Aldose 1-Epimerase and a Nanobody: Side Chains at a Modelled Interface

The target is aldose 1-epimerase from a member of the Flavobacteriaceae, an enzyme that interconverts the alpha and beta forms of sugars such as glucose. The sequence used here may be one domain of the full protein.

Target sequence: MDTLKTGNHQVTIDQGELVGYTFHEMELIHQKGQPGWAHSDTEMFPIIGPTAEIGYRVQVSKGNAIQDQHGLLRELIYQPVASSENSASYIKSYIAGTVIKNSKYPDKSPMQYLIWPYSFELTKKFELNDQGLTISFELSGDLDMPYMLGYHPAFNLLTDKPVVQAGELEISLDEVIQAGGKAFEIPEAREIILYDQCRIHVKTNGFDNFMLWTEVPNMLCIEPVTYYPYTRPQQFLHEGFDYLGRDGKLYSVNIIPQK

The binder is a nanobody, a single antibody domain that makes contact largely through three loops, CDR1, CDR2 and CDR3. Residues in both chains are numbered sequentially from the first one shown, not by an antibody scheme.

Starting binder sequence: QVQLQESGGGLVQTGGSLRLSCKASGRTSSLYAMAWSRQAPGKQREFVASITWYGGRQYYSGSVKGRFTVSRDNAKETVYLQMNDLKPEDSAVYYCAAGKSSGGAIRIEYADYWGRGTQVTVSS

This is the structural model for those sequences.
Amino acid sequence: MDTLKTGNHQVTIDQGELVGYTFHEMELIHQKGQPGWAHSDTEMFPIIGPTAEIGYRVQVSKGNAIQDQHGLLRELIYQPVASSENSASYIKSYIAGTVIKNSKYPDKSPMQYLIWPYSFELTKKFELNDQGLTISFELSGDLDMPYMLGYHPAFNLLTDKPVVQAGELEISLDEVIQAGGKAFEIPEAREIILYDQCRIHVKTNGFDNFMLWTEVPNMLCIEPVTYYPYTRPQQFLHEGFDYLGRDGKLYSVNIIPQK
Amino acid sequence: QVQLQESGGGLVQTGGSLRLSCKASGRTSSLYAMAWSRQAPGKQREFVASITWYGGRQYYSGSVKGRFTVSRDNAKETVYLQMNDLKPEDSAVYYCAAGKSSGGAIRIEYADYWGRGTQVTVSS
């Protein structure tokens, strides 16, 4: 467990999971075990969304890609790379063709194993300063690897009337709950503001979209995504891929609380 | 390719209601969403509300949220804007728009098709 602290900001990270963010004694991050979700954050990679309607087989050029909802990255374990008083980084690595046990089997999925025909490394880095937290994802791997990337942090809701604003759009908590398991899509947005007890700006680079999810009034997941998968049938999921260049790709999420 | 025809504008008193309609024709199967925008004299055109063509997901600007409701009838290829609790600042020409991508109907600059507009005037 790593703790980053500067001024009135304190961040707690457990094996690469953002498990706490205290700002002026307010806990901004959903605590595991409270109603709504068993986690505080996760990633969605190399795919976002469900695959059951396509037999858990995702269409890629190298073939043999067996993926369950939101991909296999969450089945891997982060290894610590570096830490300081205000930063921490963690890496996940995958060698093409490695068979991964599906944690959803058998209770939530018929698929016992997952496999991806591309190698990759993903470094998750946390950097804290006096304005907020930056979480970055550095992706490297096989040239032309198809992928999607999403980040799935859960925020505490400290009032009973939170509002999300994205440009001219205003989204209420009730609308997010009504969207259900498909989440509430906010396309072509790189910044949103959560108005709750404090104001939280979430700014991104590389993702270009958000989706919002919750089933309970005490929590809101604000999810930067490269692709929103629920508009089209699952057979077209592969059309949402980005393709990895020679130099890899960097993504970032800035979480900036303000009073 | 897609043609949009608005109807339902007119004069109404403050606190009153109007319902706008936008009929789409042509290659409507290619649409992602349909939207309403408005332009008052001396102001830039602004987003009002939109609805995805499939799935029916609704989006609203903060200025109209809670007062306006967008809806669709895919069998009639028509999108509606129910405007309640109208205020003088809602007076504008209301335009129907449609986009083939997720951004086009939500961001005015990305809309692919536009109607001619219908005037809504809210008297004090």

The modelled site on the target combines greasy and acidic surface. Strand residues L169, F184 and P187 offer hydrophobic contact, while E168, E170, E175, E185 and E188 supply negative charge, and T231 lies on a nearby loop. In the starting pose, binder Y32 (CDR1) hydrogen-bonds to target E185 and packs on T231. From CDR2, R57 and Y59 reach F184, and Y59 also packs on L169 and P187. Framework K65 forms a salt bridge with E175, and I106 (CDR3) rests on L169 and P187. All structures and outcomes here are computed: a structure prediction model judges each sequence change, and nothing has been measured. Each candidate is compared with the template, the best design so far, and the reader may like to predict each result before reading on.

The first candidate carries G55N, in CDR2. G55 has no steady contact with the target, so the mutation adds a polar side chain at a position that is not itself part of the interface. The modelled interface improves by a large margin, and N55 joins the template. N55 still makes no steady contact, but the neighboring Y54 now hydrogen-bonds to target E185 and packs on T231. The benefit is therefore probably indirect, though the contacts do not show how it arises.

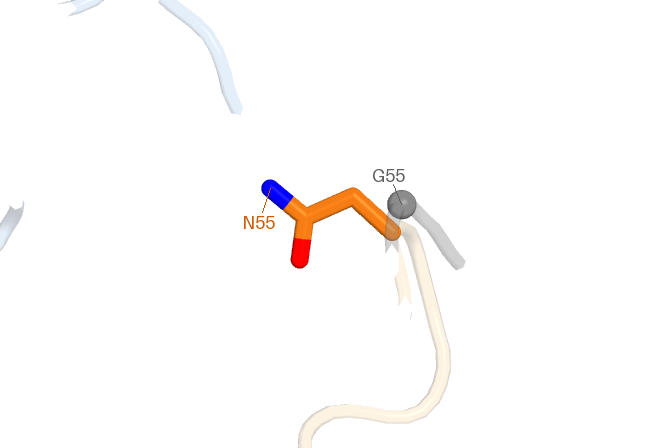
G55N, with the old side chain in gray and the new one in orange; no target residue, which would be blue, is close enough to be drawn. Throughout, dashed lines are the polar contacts of just the one model drawn; a bond that most other predictions lack is treated as absent in the text.

The next candidate combines Y54S in CDR2 with I106V in CDR3. Y54 holds the contacts with E185 and T231 just described, and I106 packs on L169 and P187. The pair is superior to the template by the score, and both mutations are carried forward. S54 only grazes T231, while V106 keeps its packing on P187 but not on L169, which R107 now covers. Since the two changes arrive together, neither can be credited alone. The result does suggest that the Y54 contacts are not essential.

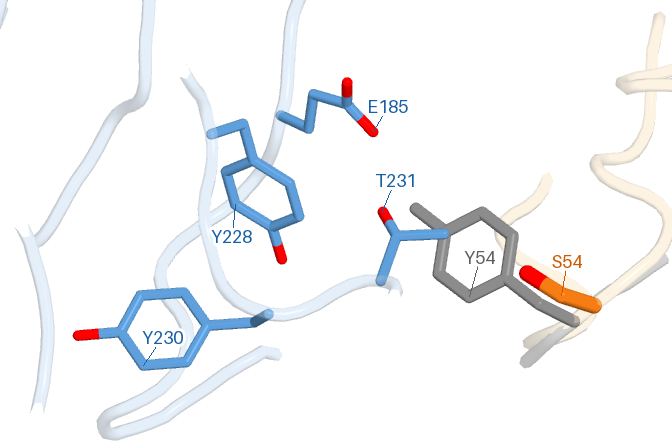
Y54S, with target residues E185, Y228, Y230 and T231.

G103Y places a large aromatic ring in CDR3, where G103 comes only slightly into contact with target E188. Computed binding goes down sharply, so glycine stays. Y103 does pack on E188, but R107 loses both its packing on L169 and its hydrogen bond to the backbone of E188. A likely reason is that the ring is too bulky for this part of the loop.

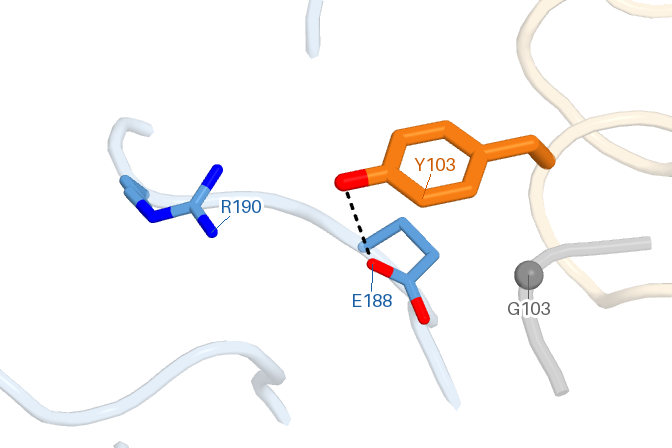
G103Y, with target residues E188 and R190.

Attention turns to Y59 in CDR2, which packs on L169 and F184 and whose side chain hydrogen-bonds to the backbone of E185. Y59V exchanges it for a small aliphatic residue. The mutation is predicted to be highly damaging, and the template is unchanged. The model no longer places the binder with confidence, so there are no new contacts to interpret. Valine lacks both the size and the hydroxyl of tyrosine, and either loss could contribute.

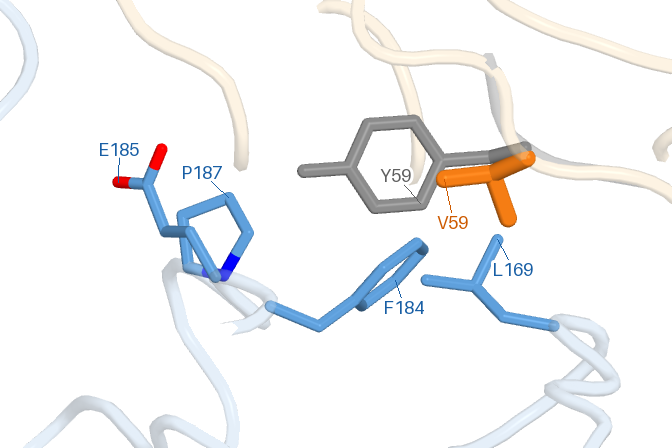
Y59V, laid onto the earlier design's pose, with target residues L169, F184, E185 and P187.

Y59F is a finer test at the same position, keeping the aromatic ring and removing only the hydroxyl. The modelled interface again deteriorates severely, and Y59 is retained. F59 still packs on L169 and F184, and even adds P187, but the hydrogen bond to the backbone of E185 is gone. The hydroxyl therefore appears to matter in its own right.

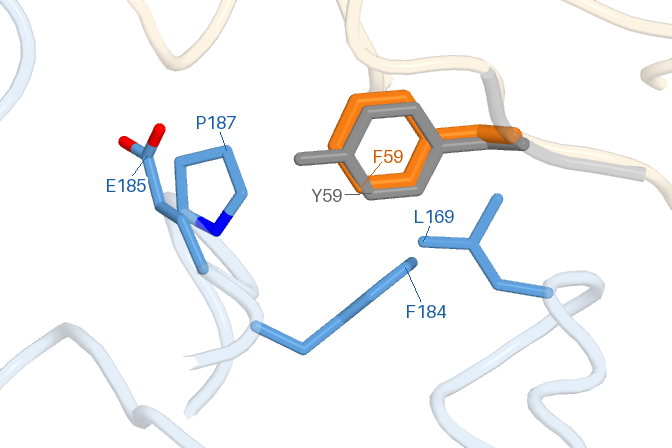
Y59F, with target residues L169, F184, E185 and P187.

G103Q returns to the CDR3 glycine beside E188, this time with a flexible, polar side chain. The candidate is inferior by the score, though not as drastically as G103Y, and it is set aside. Q103 both hydrogen-bonds to E188 and packs on it, and V106 regains L169, yet these added contacts do not pay. As with tyrosine, the likely problem is having a side chain here at all.

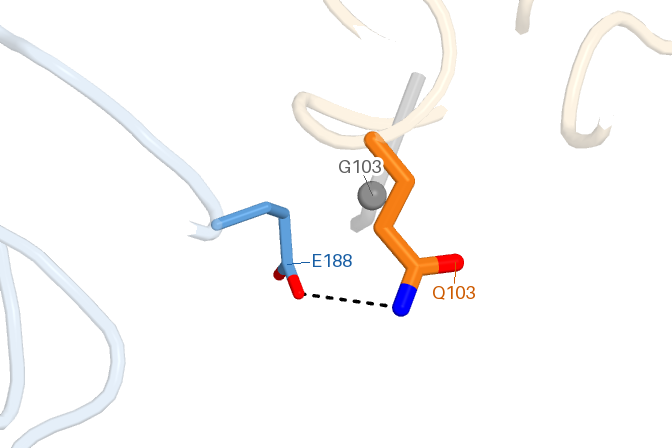
G103Q, with target residue E188.

V106G strips the side chain from a CDR3 residue that packs on target P187. The change is computed to be strongly unfavorable, and V106 remains. G106 has no steady contact. A105 moves onto P187 and the backbone of G103 hydrogen-bonds to E188, but Y32 loses its hydrogen bond to E185 and Y110 its packing on E188. Losing a hydrophobic side chain from a hydrophobic patch is a plausible cause.

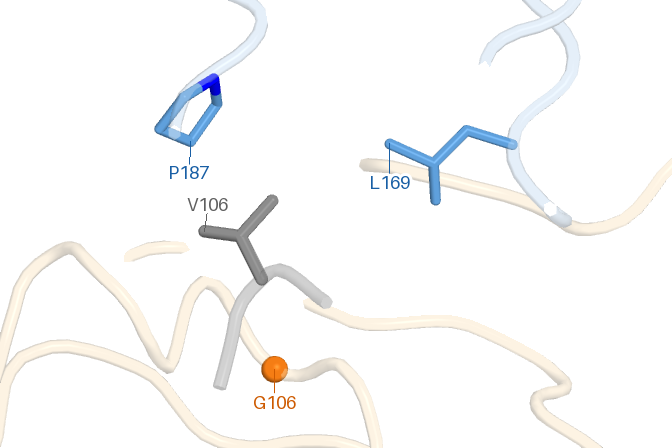
V106G, with target residues L169 and P187.

S54D puts a negative charge in CDR2, where S54 merely brushes T231. The mutation is predicted to be tolerated, with no real change in the score, and the template keeps serine. D54 makes no steady contact, which fits a position that contributes little directly.

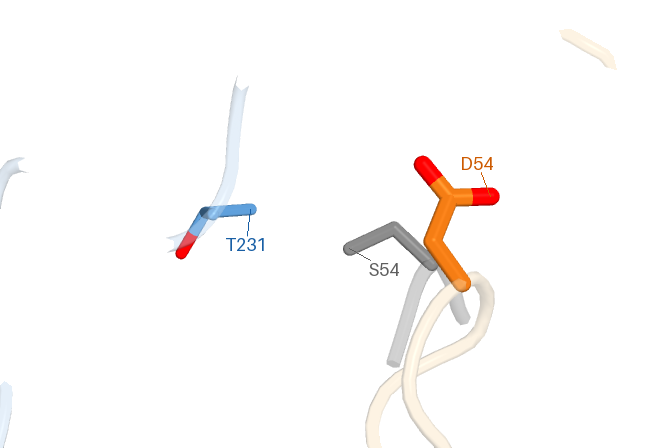
S54D, with target residue T231.

Q58I and I108K are tried together. Q58 (CDR2) lightly touches E175 and F184, and I108 (CDR3) lightly touches E168. Computed binding stays about level, and neither mutation is adopted. I58 touches the same two residues as lightly as before, whereas K108 forms a salt bridge with E168, as opposite charges should. That new bridge brings no visible gain, but the paired design cannot show whether one change offsets the other.

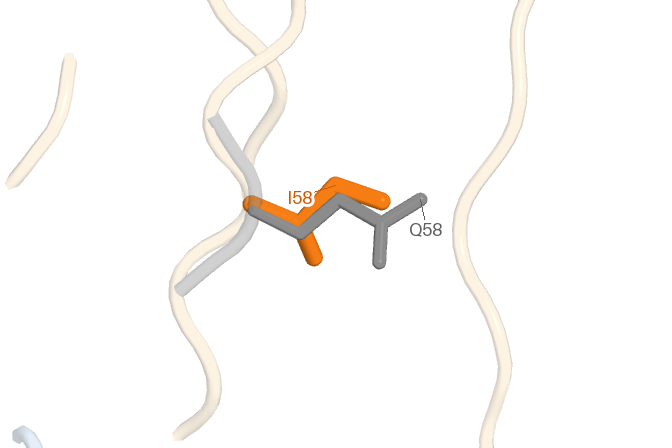
Q58I, with no target residue close enough to be drawn.

Y110G removes a CDR3 aromatic side chain that packs on E188. By the score the candidate is neither better nor worse than the template, which stands. G110 has no steady contact, but the backbone of G104 now hydrogen-bonds to E188, which may compensate for the lost packing.

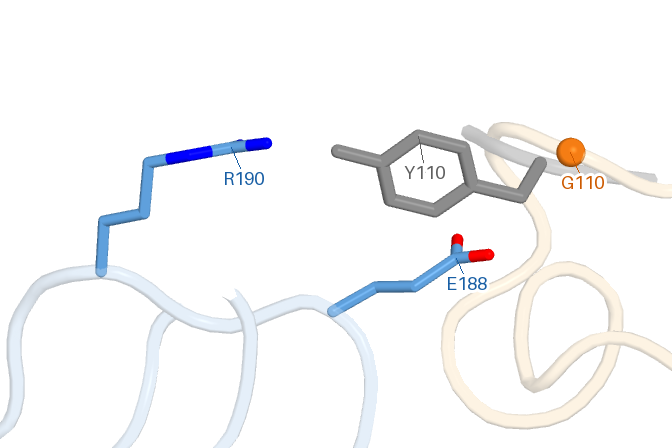
Y110G, with target residues E188 and R190.

R57Y/Y59V changes two CDR2 neighbors. R57 packs on F184 and its side chain hydrogen-bonds to the backbone of A183; Y59 has the contacts with L169, F184 and E185 already described. The combination is computed to be very unfavorable and is not kept. Again no reliable pose emerges. Because Y59V alone is already so damaging, this candidate says nothing firm about R57Y.

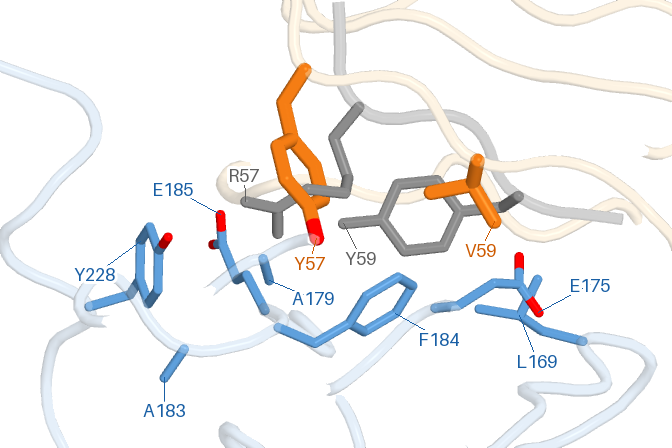
R57Y/Y59V, with target residues L169, E175, A179, A183, F184, E185 and Y228.

R107N shortens a CDR3 side chain and removes its positive charge. R107 packs on L169 and hydrogen-bonds to the backbone of E188. The mutation is predicted to be tolerated, leaving the score essentially where it was, and arginine is kept. N107 makes no steady contact, while S102 now packs on P187 and the backbone of G62 pairs with that of E168. These replacements may cover the loss.

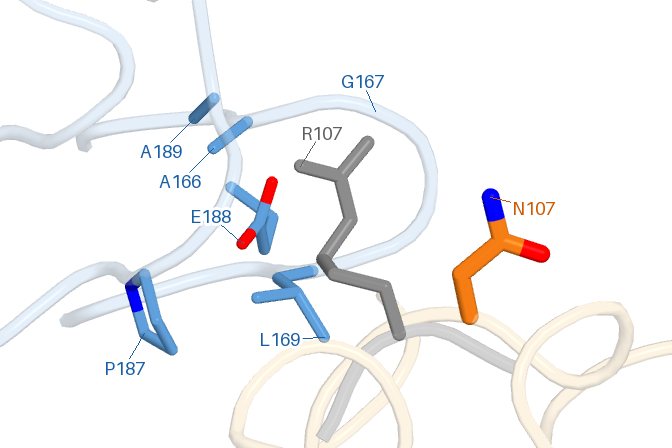
R107N, with target residues A166, G167, L169, P187, E188 and A189.

G104A adds a single methyl group in CDR3, at a glycine with no steady contact. This is predicted to be advantageous, a clear if not dramatic gain, and A104 enters the template. A104 does not touch the target steadily either. Around it, V106 packs on L169 as well as P187 and S102 packs on P187, while R107 gives up its contacts with L169 and E188. The better hydrophobic cover may help, but similar shifts accompany G103Q, which scores worse, so the contacts do not settle the matter.

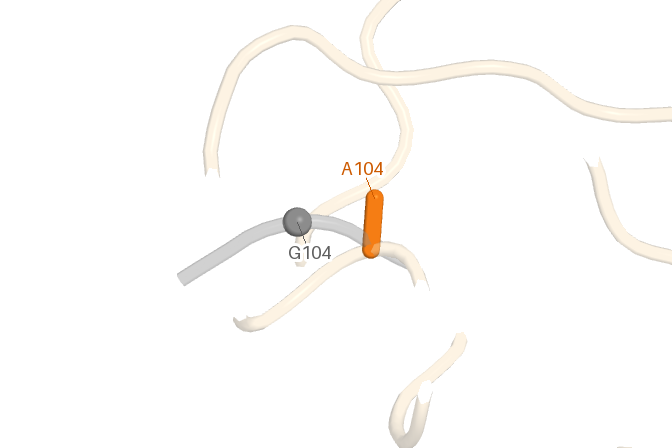
G104A, with no target residue close enough to be drawn.

Y59L tests a hydrophobic side chain without a ring or hydroxyl. In the current template, Y59 packs on L169, F184, E185 and P187 and hydrogen-bonds to the backbone of E185. The modelled interface deteriorates badly, and tyrosine stays. L59 still packs on L169 and F184 but loses the rest, and Y110 loses its contacts with E188. Greasy contact alone seems insufficient here.

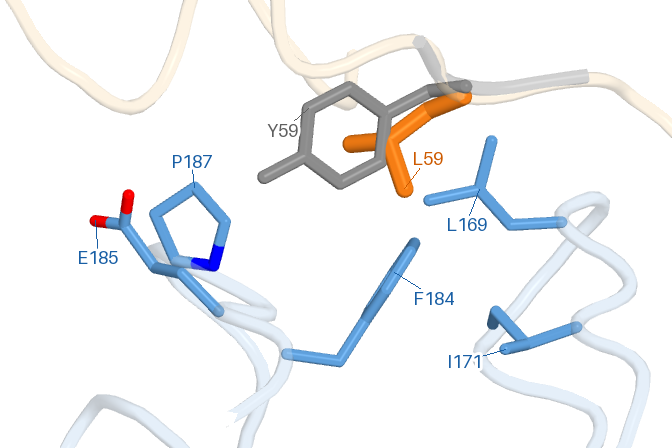
Y59L, with target residues L169, I171, F184, E185 and P187.

The best design overall is thus the template carrying G55N, Y54S, I106V and G104A, whose modelled interface is far superior to that of the starting binder.

Best binder sequence: QVQLQESGGGLVQTGGSLRLSCKASGRTSSLYAMAWSRQAPGKQREFVASITWSNGRQYYSGSVKGRFTVSRDNAKETVYLQMNDLKPEDSAVYYCAAGKSSGAAVRIEYADYWGRGTQVTVSS

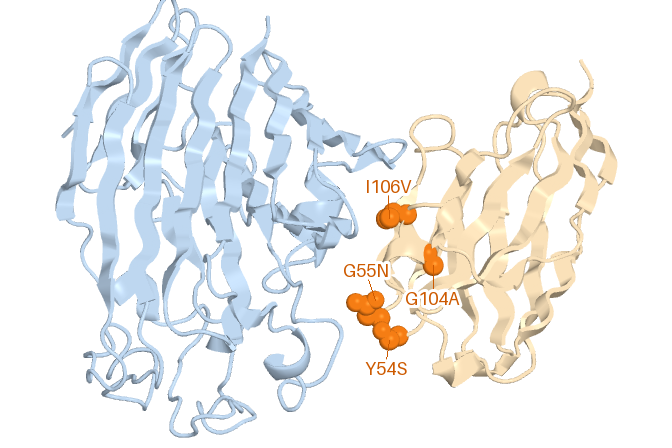
The whole complex, with the target in pale blue, the binder in pale orange and the side chains that differ from the start as orange spheres.

What the predictions favor at this site is, above all, tyrosine at binder position 59: an aromatic ring over L169 and F184 together with a hydroxyl that bonds to the backbone of E185. Valine, leucine and phenylalanine all fail there by a wide margin. Position 106 needs a hydrophobic side chain against P187; valine serves, glycine does not, and whether valine beats isoleucine is unresolved because they were exchanged alongside Y54S. Position 103 is best left as glycine, even though larger residues can reach E188. N55 and A104 are favored without touching the target, a reminder that loop residues can matter indirectly. Positions 54, 107 and 110 tolerate the single changes tried, so they offer room to vary. Y32, K65 and R57 also hold modelled contacts, with K65 suitably charged for E175, but none has been tested on its own. The things to avoid are trimming the hydrophobic contacts at 59 and 106, sacrificing the Y59 hydroxyl, and assuming that an extra contact with an acidic residue must raise predicted binding.